# Edits to a nanobody designed against a small, acid-soluble spore protein

The target was an alpha/beta-type small, acid-soluble spore protein from Bacillota.

Target sequence: MPKNAKSPSGKGKQKKPKELTPLDRLKLEIAKELGLAEKIASAGWAELTAAESGRLGGVLNRRLKELQLAIGPKGTLIPTAKS

Starting nanobody (VHH, numbered sequentially along the chain): QVQLVESGGGLVQAGGSLRLSCAASGRTDSLKNMGWFRQAPGKEREIVGAINLIVDIAYYADSVRGRVTISRDYAQNTVYLQMNSLKPEDTAVYYCAATPRWIPGLLSPPGLYNYWGQGTQVTVSS

In silico complex, binder last:
Amino acid sequence: MPKNAKSPSGKGKQKKPKELTPLDRLKLEIAKELGLAEKIASAGWAELTAAESGRLGGVLNRRLKELQLAIGPKGTLIPTAKS
Amino acid sequence: QVQLVESGGGLVQAGGSLRLSCAASGRTDSLKNMGWFRQAPGKEREIVGAINLIVDIAYYADSVRGRVTISRDYAQNTVYLQMNSLKPEDTAVYYCAATPRWIPGLLSPPGLYNYWGQGTQVTVSS
Repeated sequence: MPKNAKSPSGKGKQKKPKELTPLDRLKLEIAKELGLAEKIASAGWAELTAAESGRLGGVLNRRLKELQLAIGPKGTLIPTAKS
Repeated sequence: QVQLVESGGGLVQAGGSLRLSCAASGRTDSLKNMGWFRQAPGKEREIVGAINLIVDIAYYADSVRGRVTISRDYAQNTVYLQMNSLKPEDTAVYYCAATPRWIPGLLSPPGLYNYWGQGTQVTVSS
């Protein structure tokens, strides 16, 4: 996930927009449920208050448990048990 | 409102394979879960598997695990049930169902699903 898109190898890079990860999609769905989607779209994630971020994080943890998922590398979601 | 249409059922010999399709139309952007259920004569409708549409993770009943796969085609708003190694015990009417509700990732009873297709018959001969 390049924040500063430097190209150390010097090879050309794709200029495609980044796709949302499964974790990103889950967070955005939770944000929508909590009424935070417009704030995030207009002002960014960094503008959430500590209380708002805590609420979102709490719901996220519960959803992950309910889905039997853990956060994997690079925003992936991986199973924690057989289903 | 959402409409669901199943297709792909039919008669197949034991050990064979079928792919069922569930095409969704209407206001599908609110859906969070889709599930496949089946009902054999004289039995209760039972879940076969489900997929969470937010994260694209599927869950399967023990009776079919290892023999079925749920996948989807975003462009066509279609969910598939690939069934392999079919047994006569898999004979049933198969239904797809969908809901805008959050359903925990475990397999859930039919009462949590808002929209249902009309069903497609799968018959597995010995």

The structures and outcomes described here are computational predictions, and none has been checked by experiment.

## 1. W102D

W102D, in the binder's CDR3, was strongly disfavored by the calculation relative to the starting design. Trp102 had rested against target Leu26, Arg63 and Leu67, spanning two helical segments, whereas the aspartate variant could not be placed reliably on the target. A short, charged side chain probably could not replace the broad indole ring over these leucines. The starting design was retained.

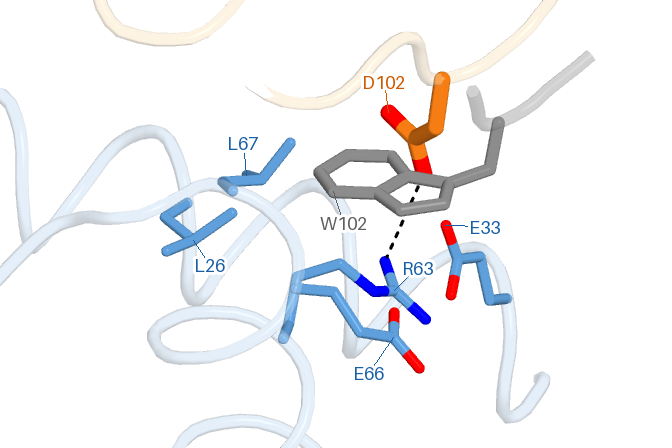
W102D is shown with the old side chain in gray, the new one in orange, and target Leu26, Glu33, Arg63, Glu66 and Leu67 in blue. Throughout, dashed lines are the polar contacts of just the one model drawn; the text follows the consensus of the predictions, so the two can differ.

## 2. D56Y

The CDR2 edit D56Y scored about level with the starting design. Binder Asp56 had formed a salt bridge with target Arg25, and tyrosine instead hydrogen-bonded to that arginine and lay against it. A hydrogen bond from binder framework Arg65 to the backbone of target Ser83 was lost. These changes may have balanced out, suggesting that a negative charge at position 56 was dispensable. The edit was not kept.

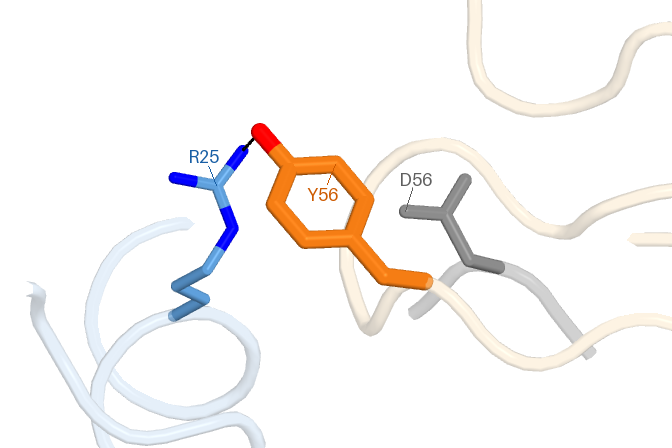
D56Y is shown beside target Arg25.

## 3. Y59D and W102F

Combining Y59D in CDR2 with W102F in CDR3 gave a variant predicted to bind far worse than the starting design. Binder Tyr59 had only grazed target Leu67, Leu69 and Ser83, while Trp102 had covered target Leu26, Arg63 and Leu67. No dependable bound arrangement emerged after the edits. Phenylalanine may have been too small, or aspartate unsuitable near the leucines, but the two effects could not be separated. Both edits were dropped.

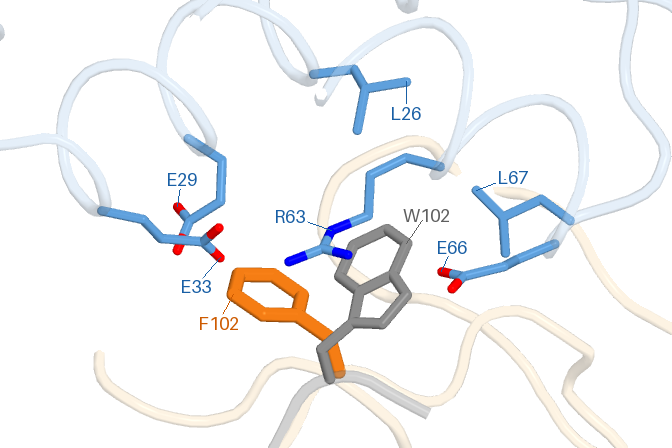
The variant carrying W102F is superimposed on the earlier design's pose, with target Leu26, Glu29, Glu33, Arg63, Glu66 and Leu67.

## 4. I54L

With I54L in CDR2, the modelled interface deteriorated sharply from that of the starting design. Binder Ile54 had made a backbone hydrogen bond to target Arg25 and fitted against target Arg25 and Glu29. With leucine, the binder's placement became uncertain. The two side chains match in size and are similarly hydrophobic, so the branching of isoleucine close to the backbone may have mattered for fit or loop shape. Isoleucine was retained.

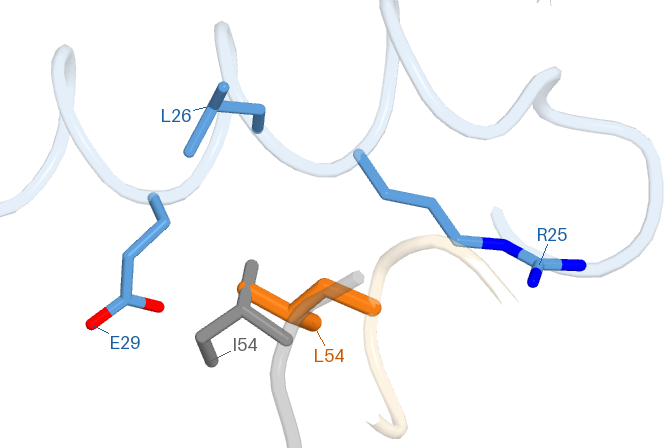
I54L is shown with target Arg25, Leu26 and Glu29.

## 5. V55N

The V55N variant, altered at the neighboring CDR2 position, was expected to be a much weaker binder than the starting design. Binder Val55 had nestled against target Leu26 and Leu77, and no convincing complex was obtained with asparagine. A polar amide would probably give up hydrogen bonds to water without finding replacements on those leucine side chains. The edit was discarded.

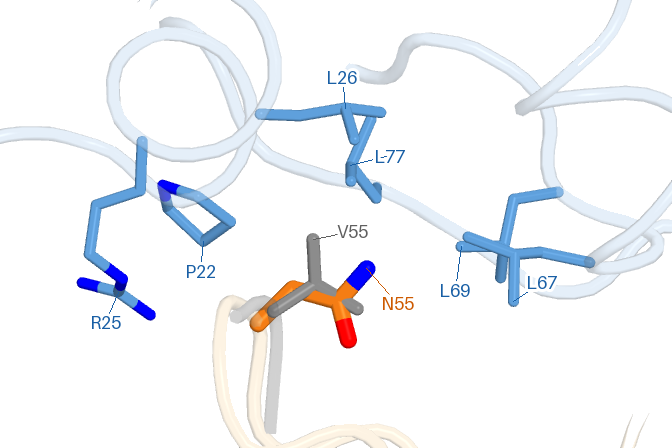
The V55N variant is overlaid on the earlier design's pose, with target Pro22, Arg25, Leu26, Leu67, Leu69 and Leu77.

## 6. I54K

I54K scored far below the starting design. The contacts of binder Ile54 with target Arg25 and Glu29 gave way to a poorly defined complex. Lysine could in principle pair with the glutamate, but it would also lie near the positively charged arginine. Like leucine, it lacks a branch at the beta carbon, which again suggested a requirement for shape. The edit was not carried forward.

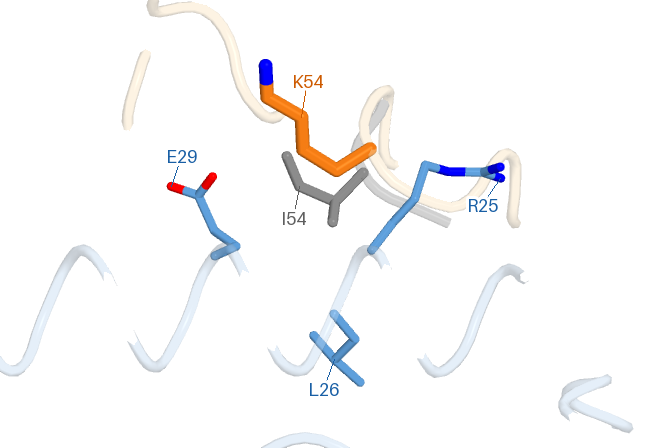
The I54K variant is superimposed on the earlier design's pose, beside target Arg25, Leu26 and Glu29.

## 7. V55D

The calculation strongly disfavored V55D relative to the starting design. In place of the nonpolar contact between binder Val55 and target Leu26 and Leu77, it found no reliable way to seat the nanobody. Burying a carboxylate is costly, and together with the asparagine result this suggested that the patch did not suit polar groups. The starting sequence remained the best design so far.

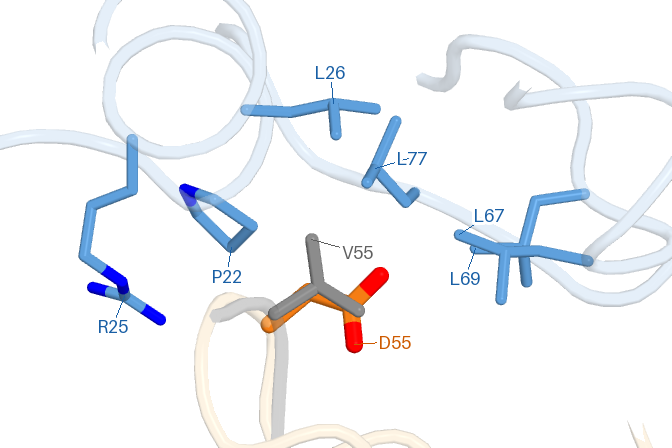
The V55D variant is overlaid on the earlier design's pose, among target Pro22, Arg25, Leu26, Leu67, Leu69 and Leu77.

## 8. L106P and L112R

Combining L106P and L112R, both in CDR3, gave a variant predicted to bind far better than the starting design. Neither leucine had contacted the target consistently. Binder Pro106 only brushed target Glu66 and Gln68, Arg112 found no regular partner, and binder Ile54 gained contact with target Leu26.

These small changes did not explain so large a gain. Proline may have stiffened the loop, or arginine may have suited an exposed position, but neither edit was tried alone. Both were carried forward in the new best design so far.

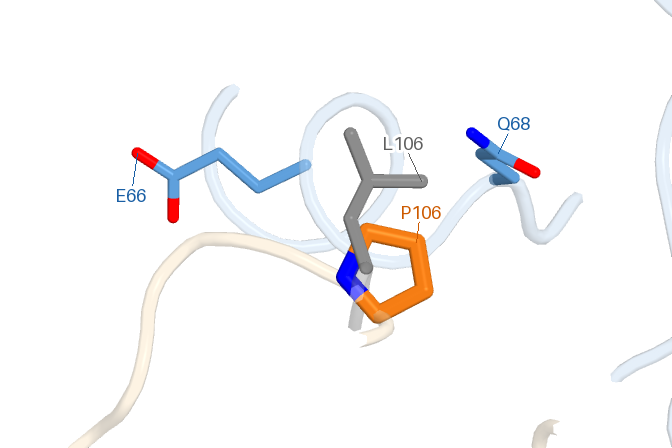
L106P is shown near target Glu66 and Gln68, with the old binder superimposed on the new pose.

## 9. N52L

N52L, in CDR2, scored far below the round 8 design. Both asparagine and leucine lay against target Leu67, but the binder shifted. Its Val55 reached target Pro22, and its Trp102 met target Glu29 and exchanged a hydrogen bond to target Glu66 for one to Glu33. Meanwhile, binder Ile54 lost contact with target Leu26, as did binder Tyr59 with target Leu67. The bulkier, nonpolar side chain may have displaced its neighbors in a way the new contacts could not offset. Asn52 was retained.

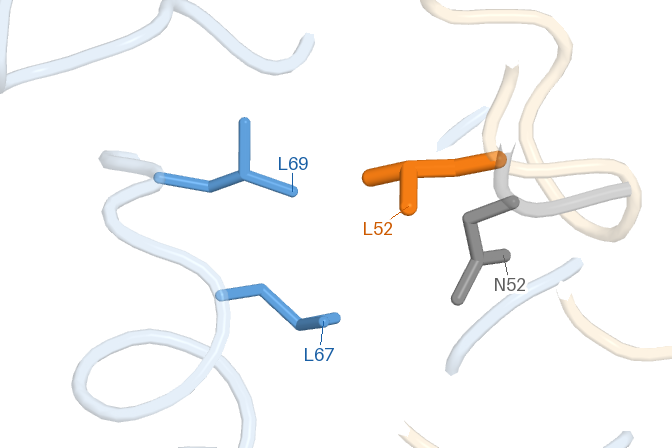
N52L is shown with target Leu67 and Leu69.

## 10. D56H and P104E

With D56H in CDR2 and P104E in CDR3, the modelled interface deteriorated relative to the best design so far. In that design binder Asp56 had no persistent target contact, whereas His56 hydrogen-bonded to and rested against target Arg25. Binder Pro104 had lain against target Glu66, which Glu104 scarcely reached. The binder also moved: the hydrogen bond from its Trp102 switched from target Glu66 to Glu33, and its Gly105 formed a backbone-to-backbone hydrogen bond with target Glu66.

Repulsion between the glutamates or loss of proline's rigidity may have contributed, although an effect of the histidine could not be excluded. Neither edit was kept.

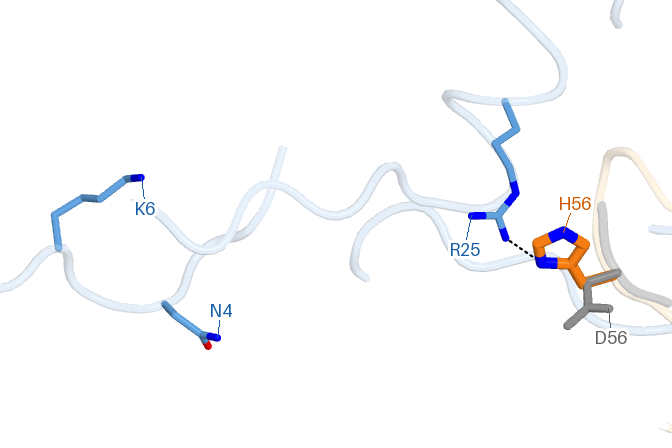
D56H is shown with target Asn4, Lys6 and Arg25.

## 11. G105R and G111S

The variant with the CDR3 edits G105R and G111S was expected to be a stronger binder than the best design so far. Binder Gly105 had lightly touched target Glu66, while Arg105 made no lasting target contact, nor did either residue at position 111. The added contact lay elsewhere, between binder Pro106 and target Leu67. Replacing flexible glycines may have steadied the loop against this leucine, although the share of each edit was unknown. Both were carried forward.

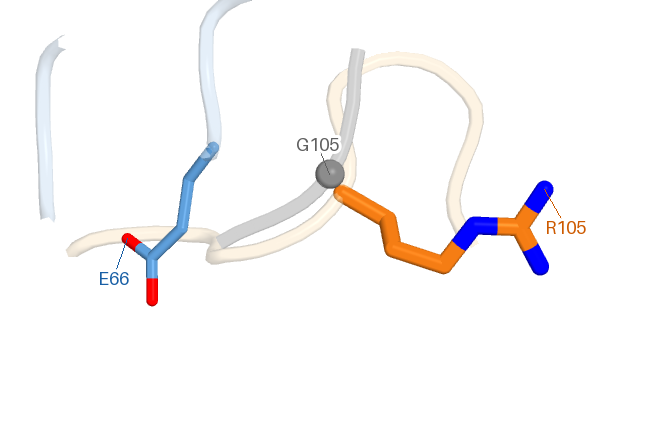
G105R is shown near target Glu66.

## 12. N52D and Y59K

N52D and Y59K, made together in CDR2, were strongly disfavored by the calculation relative to the round 11 design. There, binder Asn52 had skimmed target Leu67, while Tyr59 had leaned on that leucine and hydrogen-bonded to its backbone. The variant could not be positioned with confidence. Charged groups around a hydrophobic residue, or loss of the aromatic ring, could account for this, but neither edit was isolated. Both were rejected.

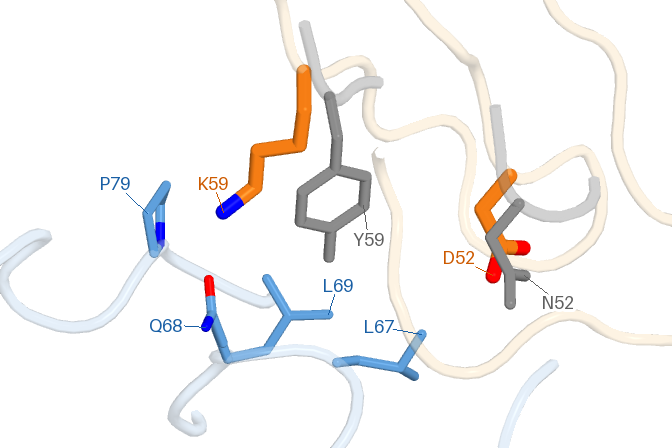
Y59K and N52D are shown with target Leu67, Gln68, Leu69 and Pro79.

## 13. I54E and V55L

The CDR2 pair I54E and V55L gave a variant predicted to bind far worse than the best design so far. Binder Ile54 had engaged target Arg25 and Glu29, and Val55 had met target Leu26 and Leu77, but the variant had no well-defined binding mode. Glutamate may have been repelled by target Glu29, and leucine may have crowded the space that valine filled. Because other edits at position 54 had been damaging alone, this round did not establish whether Leu55 was tolerable. Neither edit was kept.

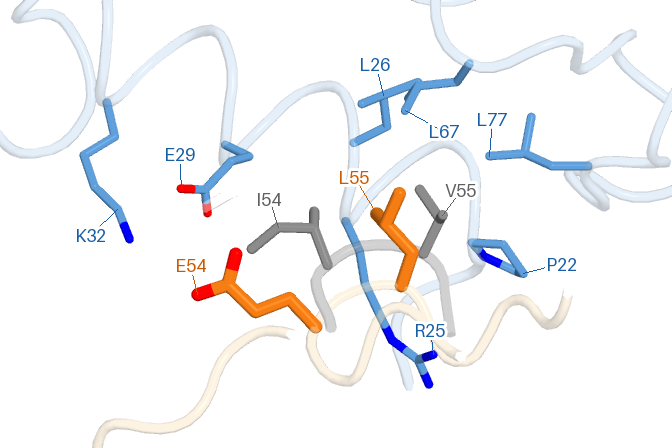
V55L and I54E are shown with target Pro22, Arg25, Leu26, Glu29, Lys32, Leu67 and Leu77.

## 14. I54L and Y59R

I54L combined with Y59R scored far below the best design so far. Binder Leu54 kept the backbone hydrogen bond to target Arg25 and the contact with Glu29, but no longer packed against the arginine. Binder Arg59 preserved the hydrogen bond to the backbone of target Leu67 without tyrosine's packing, and binder Pro106 also lost contact with that leucine.

Hydrogen bonds thus appeared insufficient without a close side-chain fit. Since I54L alone had been strongly disfavored in round 4, the cost of Y59R remained uncertain. Both edits were dropped.

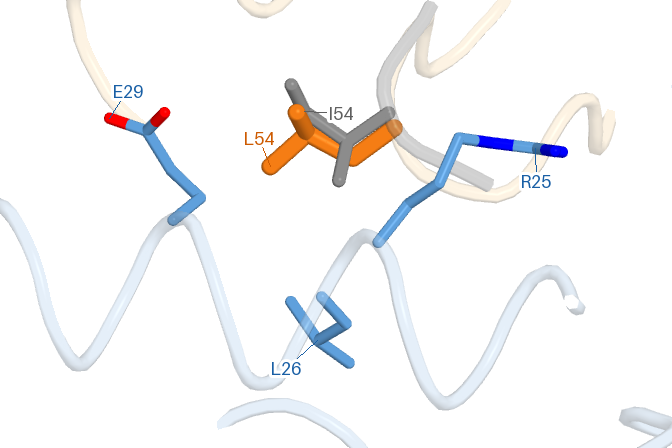
I54L is shown against target Arg25, Leu26 and Glu29.

## 15. I103L and P106G

The CDR3 edits I103L and P106G produced a design expected to be a weaker binder than the best design so far. Binder Ile103 had made no regular target contact, and Leu103 only grazed target Leu67, while Gly106 lost proline's contact with that residue. The binder shifted, bringing its Arg105 against target Leu67 and Gln68 and into a backbone-to-backbone hydrogen bond with target Glu66. Binder Tyr59 lost both its hydrogen bond and its packing at target Leu67. Glycine may have loosened the loop and allowed this rearrangement. The round 11 design was retained.

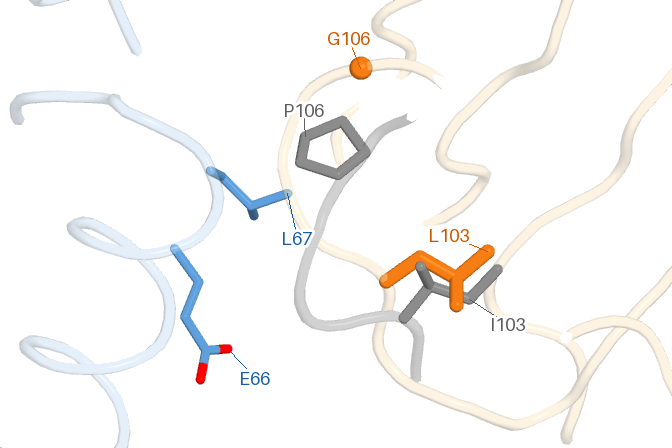
P106G and I103L are shown with target Glu66 and Leu67.

## 16. I103L

With I103L alone, the modelled interface improved over that of the best design so far. Binder Leu103 made only glancing contact with target Glu66, where isoleucine had had no consistent partner, so the contacts offered little explanation. The result did suggest that the decline in round 15 arose from P106G, either by itself or in combination with I103L. The edit was kept.

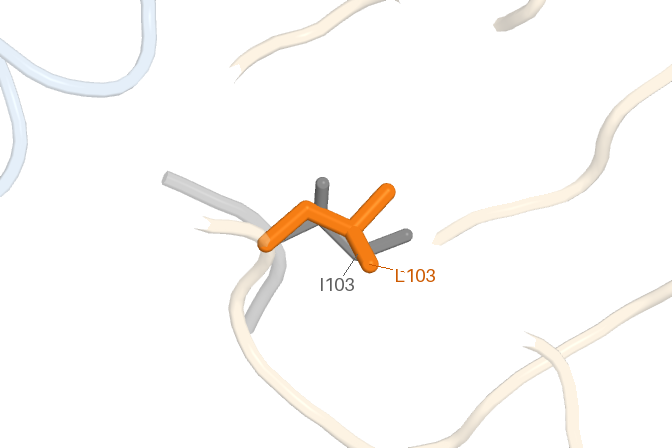
I103L is shown with the old binder superimposed on the new pose and no target residue near enough to be drawn.

## Final design

The round 16 design was the best overall, carrying I103L, G105R, L106P, G111S and L112R, all in CDR3. It was predicted to bind far better than the starting design, and its interface was modelled with confidence.

Final sequence: QVQLVESGGGLVQAGGSLRLSCAASGRTDSLKNMGWFRQAPGKEREIVGAINLIVDIAYYADSVRGRVTISRDYAQNTVYLQMNSLKPEDTAVYYCAATPRWLPRPLSPPSRYNYWGQGTQVTVSS

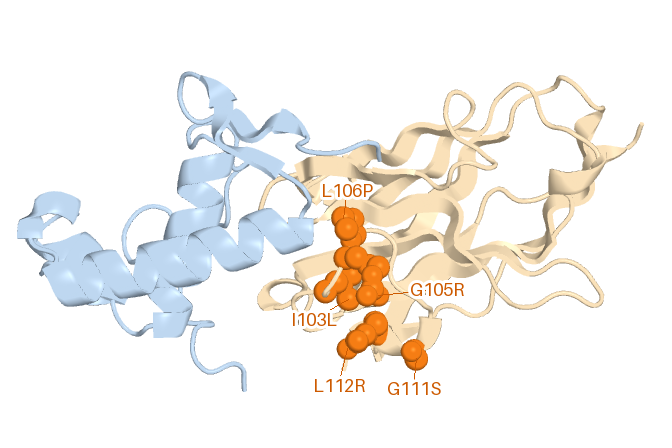
The whole final complex is shown with the target in pale blue, the binder in pale orange and the side chains that differ from the start as orange spheres.

## What the predictions favored against this target

The predictions favored closely fitted nonpolar side chains over the target's leucines, supported by polar contacts. In CDR2, this meant beta-branched Ile54 against target Arg25 and Glu29, and small, hydrophobic Val55 against target Leu26 and Leu77, both with backbone hydrogen bonds to target Arg25. Compact, neutral Asn52 and aromatic Tyr59 of the binder flanked target Leu67, with the tyrosine also hydrogen-bonding to its backbone. Binder Ile57 covered target Leu69, and CDR1 Lys32 formed salt bridges with target Glu29 and Glu33, although neither position was varied.

In CDR3, the favored design kept the large ring of Trp102 across target Leu26, Glu29, Glu33 and Arg63, with a hydrogen bond to Glu33. Binder Pro106 rested on target Leu67 and Gln68, and leucine was preferred to isoleucine at binder position 103. The gains all came from CDR3 positions with little or no previous target contact, possibly through loop shape.

The predictions argued against polar residues at binder position 55, aspartate at 102, leucine at 52 and even a conservative replacement of Ile54. Charged residues at 52, 59 or 104, phenylalanine at 102 and glycine at 106 were also disfavored, although only as parts of paired edits.